Designing a minibinder against an Asgard DUF547 protein

The target is a DUF547 domain-containing protein from the Asgard group, and the sequence used here may be a single domain of it.

Target sequence: MASQVIDKSVLLSYLKDGKVNYSLLKNDLWLKKNLEKMKNTNVKELTYSEEFAFWLNAYNLLTLQAVCKELEKNPNWKGNLSYFSRIRFFALRRHSIGSKKISLYTLENKILRKKFKDPRIHFAINCASISCPFLPGKLFEADSLETYLEDLTYQFINDQNSVILNEDTLSLNQIFKWYKKDFKEGGGLITFINKYWKGSKIPNNIRIEYLKYDWHINSIS

Starting 64-residue minibinder: MTEEKRRRLRELERELRRLVKEYNREYYEEHGEPFDTDGPFSALDTFMSRPEVEEVLEEMKKLL

Predicted complex (target, then binder):
């Protein structure tokens, strides 16, 4: 019972103001134990929602593990600040997960985006950068997945570091530019944002700009 | 990792950087704007799918 309670909220205990305490996280066996269980999971036996939750958790936990390993090699590592660093981290580094051996690039693009086709994925996964959506504080579960995806999307869209409306200009996090194809359904990007936006309705013809993306590591220390 | 593997990886890293620079030039000529260096996926996916890039990445994977 204690381990199950910890499993529900363990990630929240490593978070402060959207940043991750990787030094503390690497010493907790929770991460290793969860990834070990997920390594040999037969995803073909899961329901759609169970598999969706599984791959979302896989992305986030594998990213945390990869960052912990980078910091172990180089305590002064500042994140994936260059093209090459990002290619190595996301495309070349492979992980044993879900009975596959795949990169984070493959997991995101060939599994999450291709199979589930849900733009809310982009607000649920964390790439360890300051400009990324905040790491979710708890693991995804099939029976609460819909509600949790809605909540995370709402939080991101209404974060002043992600979406800024000024007079006649809308300034957006780069992920809206990178993944614009994923927002085409349902009336397009502005319609999608308006579904969650707390402020005055954003006009469809508003001028769009994109915020600078900061790839520095999202570490507390 | 052997010194031979480390030397080969440095060569492949230099080649990958050259391919990125060449792709940036091509992209600018086609689109009138620079390749988005911060964007890992829409334009990066096109770059990653080029045969010459795939060859470099596959060899790097074998060495890592």
């Amino acid at each position: 019972m204690a381990s199950q309670v910890i499993d529900k909220s363990v990630l929240l205990s490593y978070l402060k103001d959207g940043k991750v305490n990787y030094s503390l996280l690497k010493n907790d066996l929770w991460l290793k134990k969860n990834l070990e269980k997920m390594k040999n999971t037969n995803v073909k036996e899961l329901t759609y929602s169970e598999e969706f939750a599984f791959w979302l958790n896989a992305y986030n936990l594998l990213t945390l593990q990869a960052v912990c390993k980078e910091l172990e090699k180089n305590p002064n590592w500042k994140g994936n600040l260059s093209y090459f660093s990002r290619i190595r981290f996301f495309a070349l580094r492979r992980h044993s997960i879900g009975s596959k051996k795949i990169s984070l690039y493959t997991l995101e693009n060939k599994i999450l985006r291709k199979k589930f086709k849900d733009p809310r994925i982009h607000f649920a996964i964390n790439c360890a950068s300051i400009s990324c959506p905040f790491l979710p504080g708890k693991l995804f579960e099939a029976d609460s997945l819909e509600t949790y995806l809605e909540d995370l999307t709402y939080q991101f869209i209404n974060d002043q570091n992600s979406v800024i409306l000024n007079e006649d200009t809308l300034s957006l996090n780069q992920i809206f530019k990178w993944y614009k194809k994923d927002f085409k359904e349902g009336g397009g990007l502005i319609t999608f944002i308006n579904k969650y936006w707390k402020g005055s309705k954003i006009p469809n013809n508003i001028r769009i700009e994109y915020l600078k993306y900061d790839w520095h590591i999202n570490s507390i220390s | 990792m052997t010194e031979e593997k480390r030397r080969r990886l440095r060569e492949l890293e230099r080649e990958l950087r050259r391919l990125v620079k060449e792709y940036n030039r091509e992209y600018y000529e086609e689109h009138g704007e620079p390749f988005d260096t911060d964007g890992p996926f829409s334009a990066l996916d096109t770059f990653m799918s080029r045969p010459e890039v795939e060859e470099v990445l596959e060899e790097m994977k074998k060495l890592l």

The target's site is mostly helical. It includes a largely hydrophobic stretch from Y83 to L92, a more polar stretch from Y105 to R113, and the aromatic residues W178, Y179 and W215, with K177 and K181 nearby. Below, residues numbered up to 64 are the binder's, and all higher numbers are the target's.

Every structure and binding outcome here comes from computation, not measurement. Each step is made from and compared with the baseline, the best design so far.

Does T to R at position 37 make the association with the target less stable? No, predicted stability is about the same, and the starting design remains the baseline. This loop residue stops resting against target Y83 but keeps its backbone hydrogen bond with R86, which suggests that the threonine side chain contributes little.

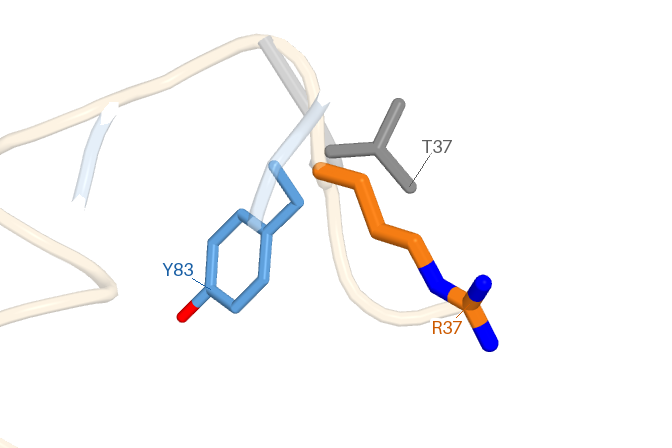
T to R at position 37 near target Y83, with the old side chain gray, the new one orange and target residues blue. Here and below, any dashes link polar atoms that lie close in one sampled model; the text counts only contacts that most of the models share.

Does a variant with F to W at position 35 and M to F at position 60 retain, exceed or fall short of the baseline's binding? It is predicted to retain it, and is not adopted. Loop position 35 still lies against target Y83, and position 60 in helix 3 against L92. The larger side chains find no new partners.

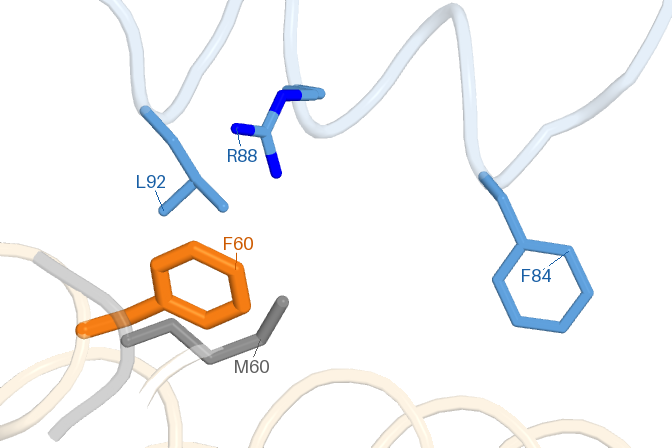
M to F at position 60, with target F84, R88 and L92.

How do V to L at position 20, N to Q at position 24, D to E at position 45 and F to W at position 47 rate together? Most likely neutral, by prediction, so none is kept. L20 additionally reaches target F84, and W47 meets I87, while Q24 makes no lasting contact. Position 45 trades a hydrogen bond to target Y105 for a salt bridge with K110. These changes may be minor or may cancel.

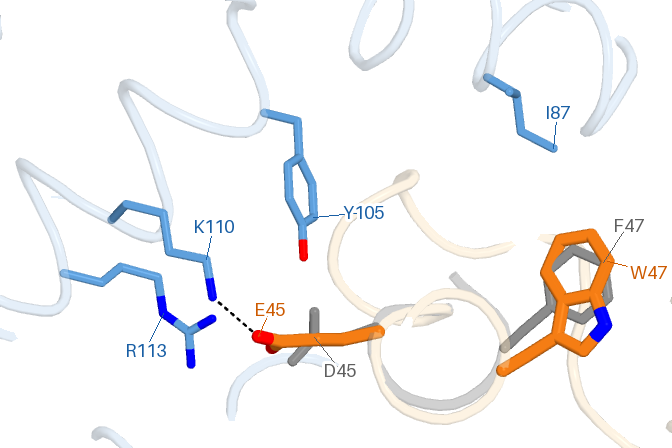
D to E at position 45 and F to W at position 47, with target I87, Y105, K110 and R113.

Does F to P at position 41 damage binding? It doesn't; predicted binding improves greatly, and P41 joins the baseline. The phenylalanine lay against target Y105, E108 and Y179, whereas the proline nestles among R86, I87, F90, A91 and Y105. In the same binder loop, G39 gains a backbone hydrogen bond with target R86, and S42 now touches and hydrogen-bonds to E108. Proline is compact and restricts the backbone, so it plausibly lets the whole loop seat more closely.

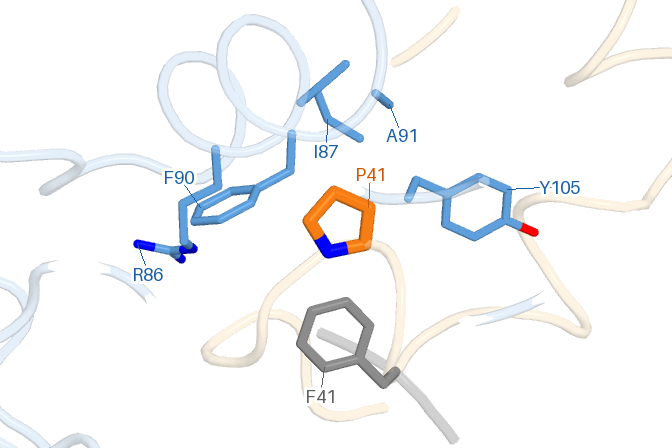
F to P at position 41, with the old binder laid onto the new pose beside target R86, I87, F90, A91 and Y105.

Does S to H at position 42 make the association less stable? Yes, the modelled association becomes far less stable, so serine stays. S42 hydrogen-bonds to target E108 and Y179 and makes backbone hydrogen bonds with N109 and R113. Histidine loses this network and merely leans on Y105 and Y179, probably because its ring is too large for the space.

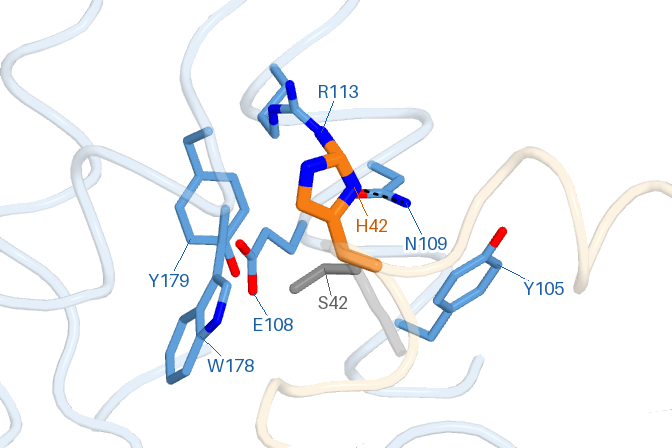
S to H at position 42, with target Y105, E108, N109, R113 and Y179.

With K to R at position 61, does the binder retain, exceed or fall short of the baseline's binding? It is expected to retain it, and lysine stays. In helix 3, arginine keeps the contact with target L92 and adds a hydrogen bond to the backbone of A91. It also lies against R94, whose like charge may offset that gain.

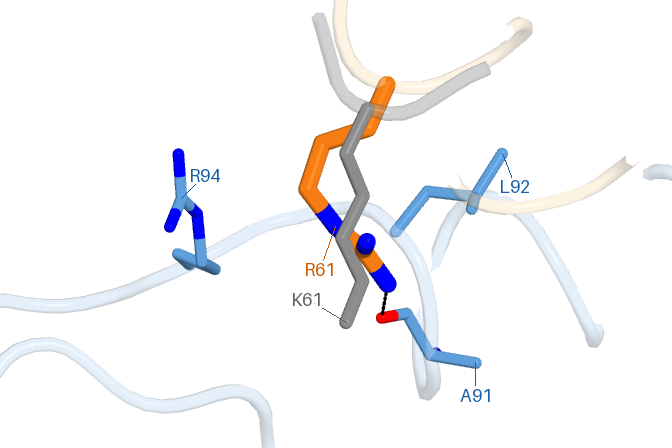
K to R at position 61, with target A91, L92 and R94.

How does A to S at position 43 rate as a change to binding? It is predicted to be neutral, and the baseline stands. Both small side chains fit against target W178 and Y179, and the added hydroxyl finds no hydrogen bond on the target.

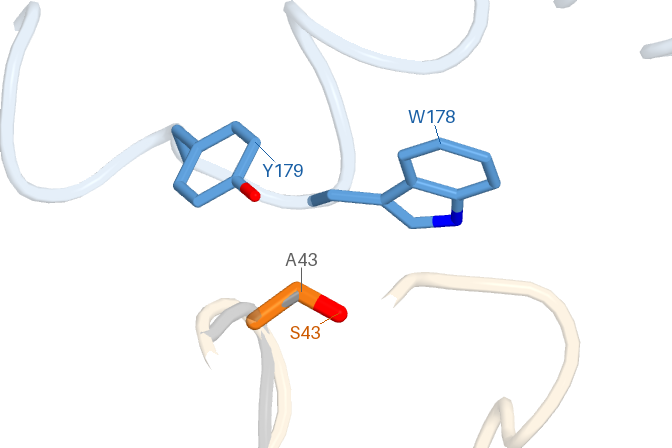
A to S at position 43, with target W178 and Y179.

Does A to E at position 43 damage binding? It does; computed binding suffers badly, and alanine stays. Glutamate touches target W178 but no longer Y179. The bonds around binder S42 rearrange, and P41 loses target A91. A long, charged side chain seems to fit poorly against these aromatic rings, where alanine and serine both sit comfortably.

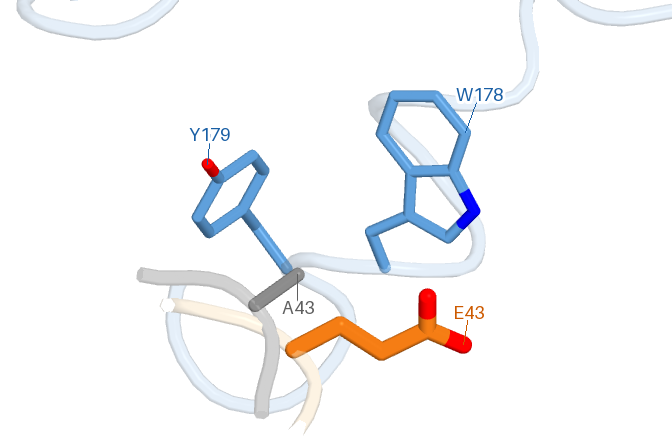
A to E at position 43, with target W178 and Y179.

Do L to Y at position 9, D to E at position 45, M to I at position 48 and S to D at position 49 make the association less stable? No, it is predicted to become more stable, and all four are carried forward. In helix 1, Y9 reaches target L92 and hydrogen-bonds to R88, where leucine had no lasting contact. In helix 2, E45 forms salt bridges with target R113 and K181, while D49 takes over the bonds to Y105 and K110 that D45 made. I48 keeps target Y105 but leaves I87. Better pairing with the target's positive charges is a plausible reason, though no mutation is isolated here.

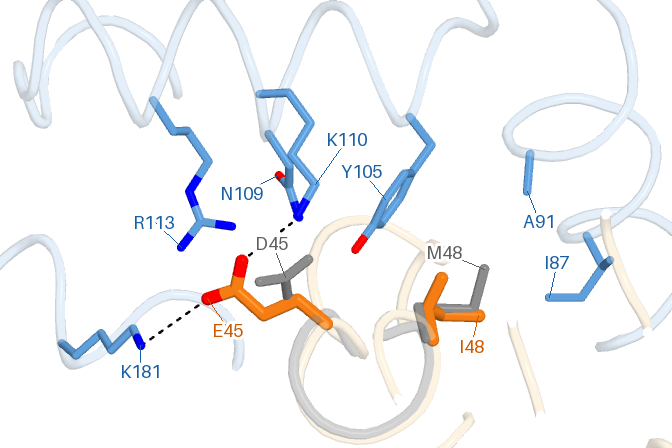
D to E at position 45 and M to I at position 48, with target I87, Y105, N109, K110, R113 and K181.

Does the variant with D to N at position 49 retain, exceed or fall short of the baseline's binding? It falls short in the prediction, so aspartate stays. Asparagine is similar in size and still hydrogen-bonds to target Y105, but cannot form the salt bridge with K110. Binder E45 loses its salt bridges too. The negative charge at position 49 therefore appears to matter.

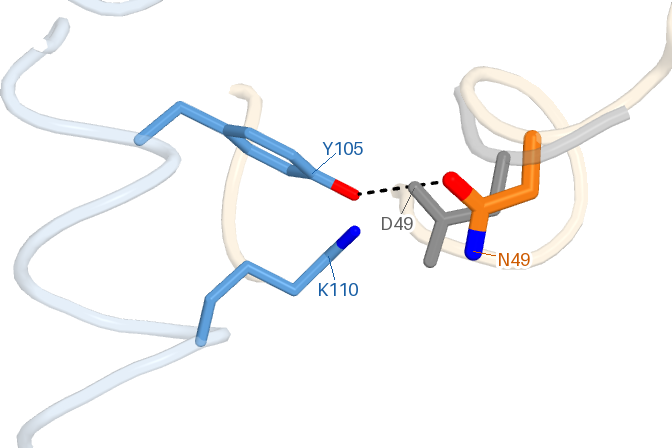
D to N at position 49, with target Y105 and K110.

How do K to A at position 21, S to A at position 42, T to G at position 46 and K to R at position 61 rate together? Most likely neutral for modelled binding, and none is kept. Positions 21 and 46 do not engage the target, and R61 again combines hydrogen bonding to the target backbone with a like charge near R94. A42 loses the side-chain hydrogen bonds to target E108 and Y179 but keeps the backbone bonds with N109 and R113. Set beside the histidine result, this suggests that small size matters more there than the hydroxyl.

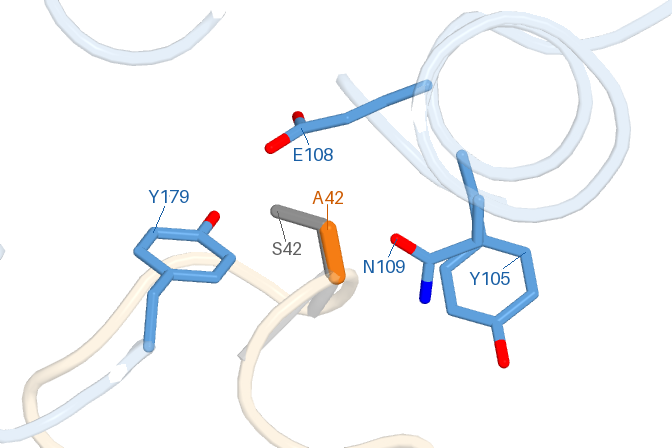
S to A at position 42, with target Y105, E108, N109 and Y179.

Does V to N at position 20 damage binding? It doesn't; predicted binding holds steady, and the baseline is unchanged. Either side chain only grazes target Y83 from helix 1, which may be why a polar replacement is tolerated.

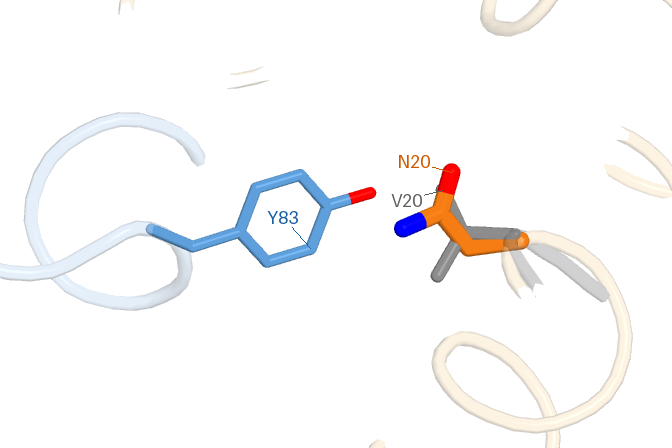
V to N at position 20, with target Y83.

Do R to Y at position 17, G to F at position 39, E to S at position 45 and L to D at position 64 make the association less stable? Yes, far less stable as modelled, and all are discarded. Position 17 still touches target F84, but F39 exchanges the backbone hydrogen bond with R86 for contact with W178. S45 loses the bonds to target N109, R113 and K181, and D64 lets go of R88 and L92. Any of these losses could contribute.

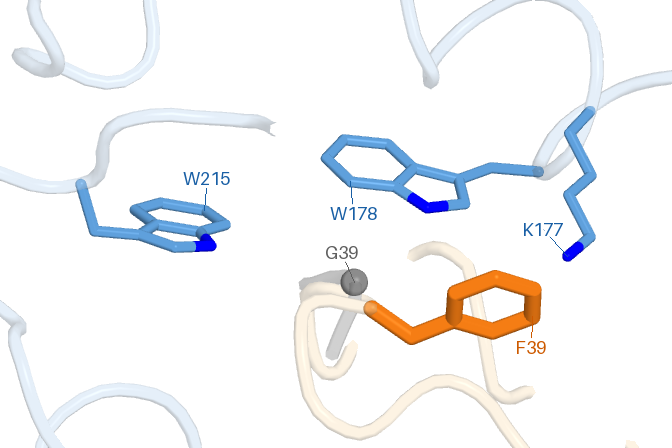
G to F at position 39, with target K177, W178 and W215.

With H to Y at position 31 and L to T at position 44, does the binder retain, exceed or fall short of the baseline's binding? It is predicted to exceed it, and both mutations enter the baseline. In the loop, T44 keeps leucine's contact with target Y83 and adds a hydrogen bond to it. Binder D38 gains a backbone bond with target R86, though E45 loses its bridge to R113. Position 31 has no lasting target contact either way, so T44 offers the more visible explanation, but the two are not tested apart.

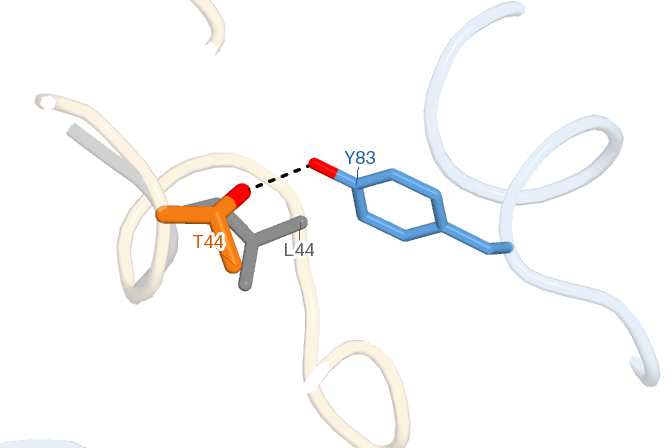
L to T at position 44, with target Y83.

How does K to L at position 61 rate as a change to binding? The prediction is neutral, and lysine stays. Leucine lies against target L92 and R94, while binder L57 slips off L92. Lysine, arginine and leucine all fare similarly here, so a positive charge seems unnecessary.

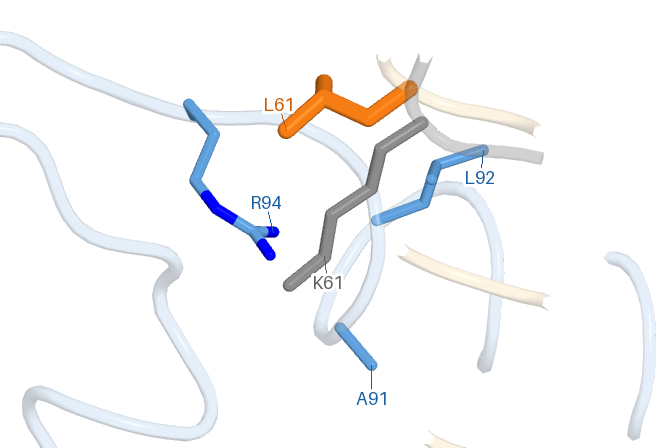
K to L at position 61, with target A91, L92 and R94.

Do Y to H at position 9, L to D at position 16, A to S at position 43 and L to R at position 64 damage binding? They do; predicted binding suffers greatly, and none is kept. H9 and R64 both lose target L92, and R64 brings positive charge near R88 and R93. D16 hydrogen-bonds to target Y83 but leaves I87 and sets a charge against F84. Since S43 was tolerated alone earlier, the other three mutations are the likelier causes.

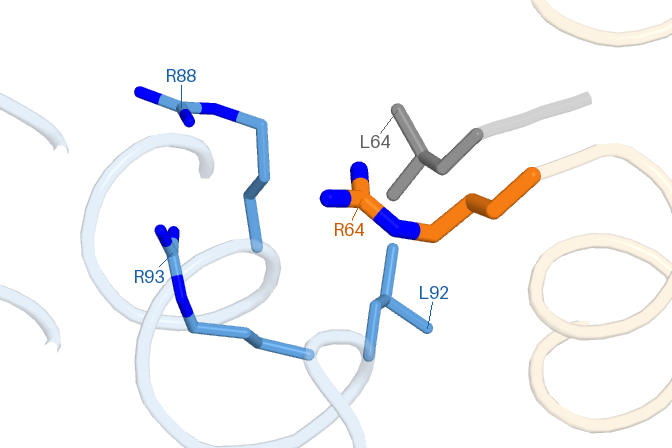
L to R at position 64, with target R88, L92 and R93.

Do R to A at position 17, F to D at position 35, E to K at position 45 and L to E at position 57 make the association less stable? Yes, it is computed to be far less stable, and the baseline stands. The binder cannot be placed reliably, so there are no new contacts to explain the result. In the baseline, E45 pairs with target K181 and L57 covers L92, making charge reversal and a lost hydrophobic contact reasonable suspects.

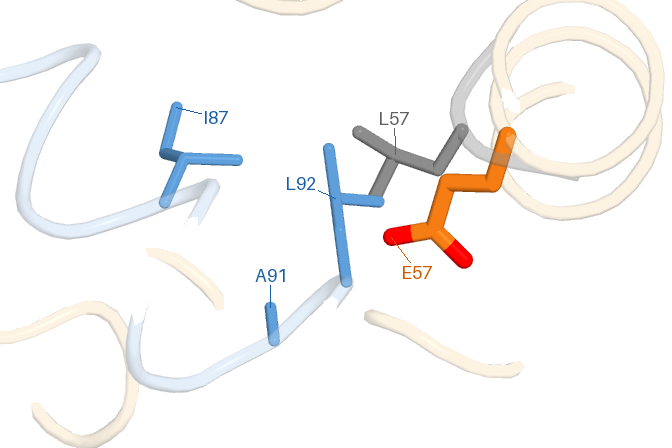
L to E at position 57, with target I87, A91 and L92.

How do D to A at position 38, P to N at position 40, E to R at position 45 and L to P at position 64 rate together? Most likely very harmful to predicted binding, and none is adopted. The binder shifts on the target. A38 loses the backbone hydrogen bonds with target R86 and W215, N40 leaves W215, and P64 leaves L92. R45 gives up the salt bridge with target K181 and sits near the like charge of R113. The blame cannot be divided among them.

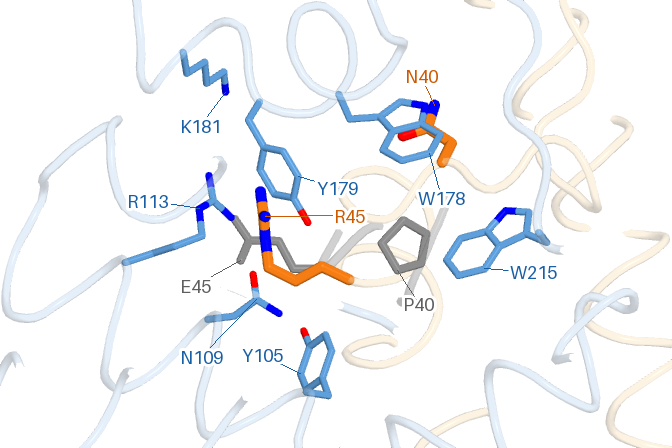
E to R at position 45 and P to N at position 40, with target Y105, R113, W178, K181 and W215.

The best design overall carries Y9, Y31, P41, T44, E45, I48 and D49 in place of the starting residues. It is predicted to bind far better than the start, and its interface is modelled with confidence.

Final sequence: MTEEKRRRYRELERELRRLVKEYNREYYEEYGEPFDTDGPPSATETFIDRPEVEEVLEEMKKLL

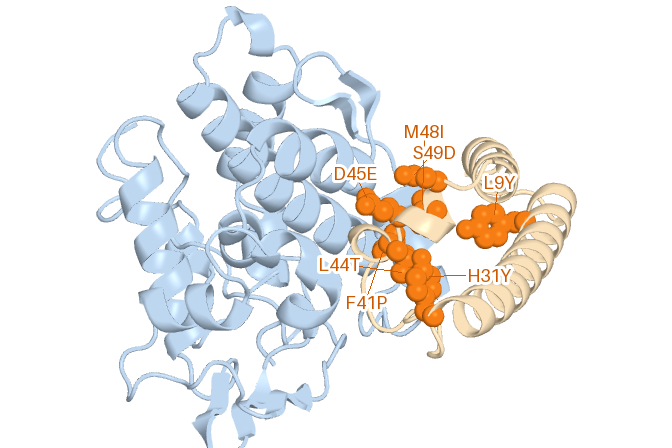
The whole final complex, with the target pale blue, the binder pale orange and the side chains that differ from the start as orange spheres.

The predictions favor, above all, a closely fitting binder loop from position 36 to 44. Proline at 41, against target R86, I87, F90, A91 and Y105, gives the clearest gain from a single mutation. Small residues suit 42 and 43, where histidine and glutamate, respectively, are very costly. The favored loop also keeps backbone hydrogen bonds from positions 37 to 39 with target R86, P40 against W178 and W215, and T44 bonded to Y83.

On helix 2, the predictions favor acidic side chains at 45 and 49, facing target K181 and K110. The evidence is direct for 49, but comes only from combined mutations for 45. Combined mutations likewise point to hydrophobic side chains at 16, against target F84 and I87, and at 9, 57 and 64, around L92. Positions 20 and 61 tolerate the replacements tried. For predicted binding, the things to avoid are bulk in the tight loop, loss or reversal of the negative charges at 45 and 49, and charged replacements for the leucines that cover the target's hydrophobic stretch.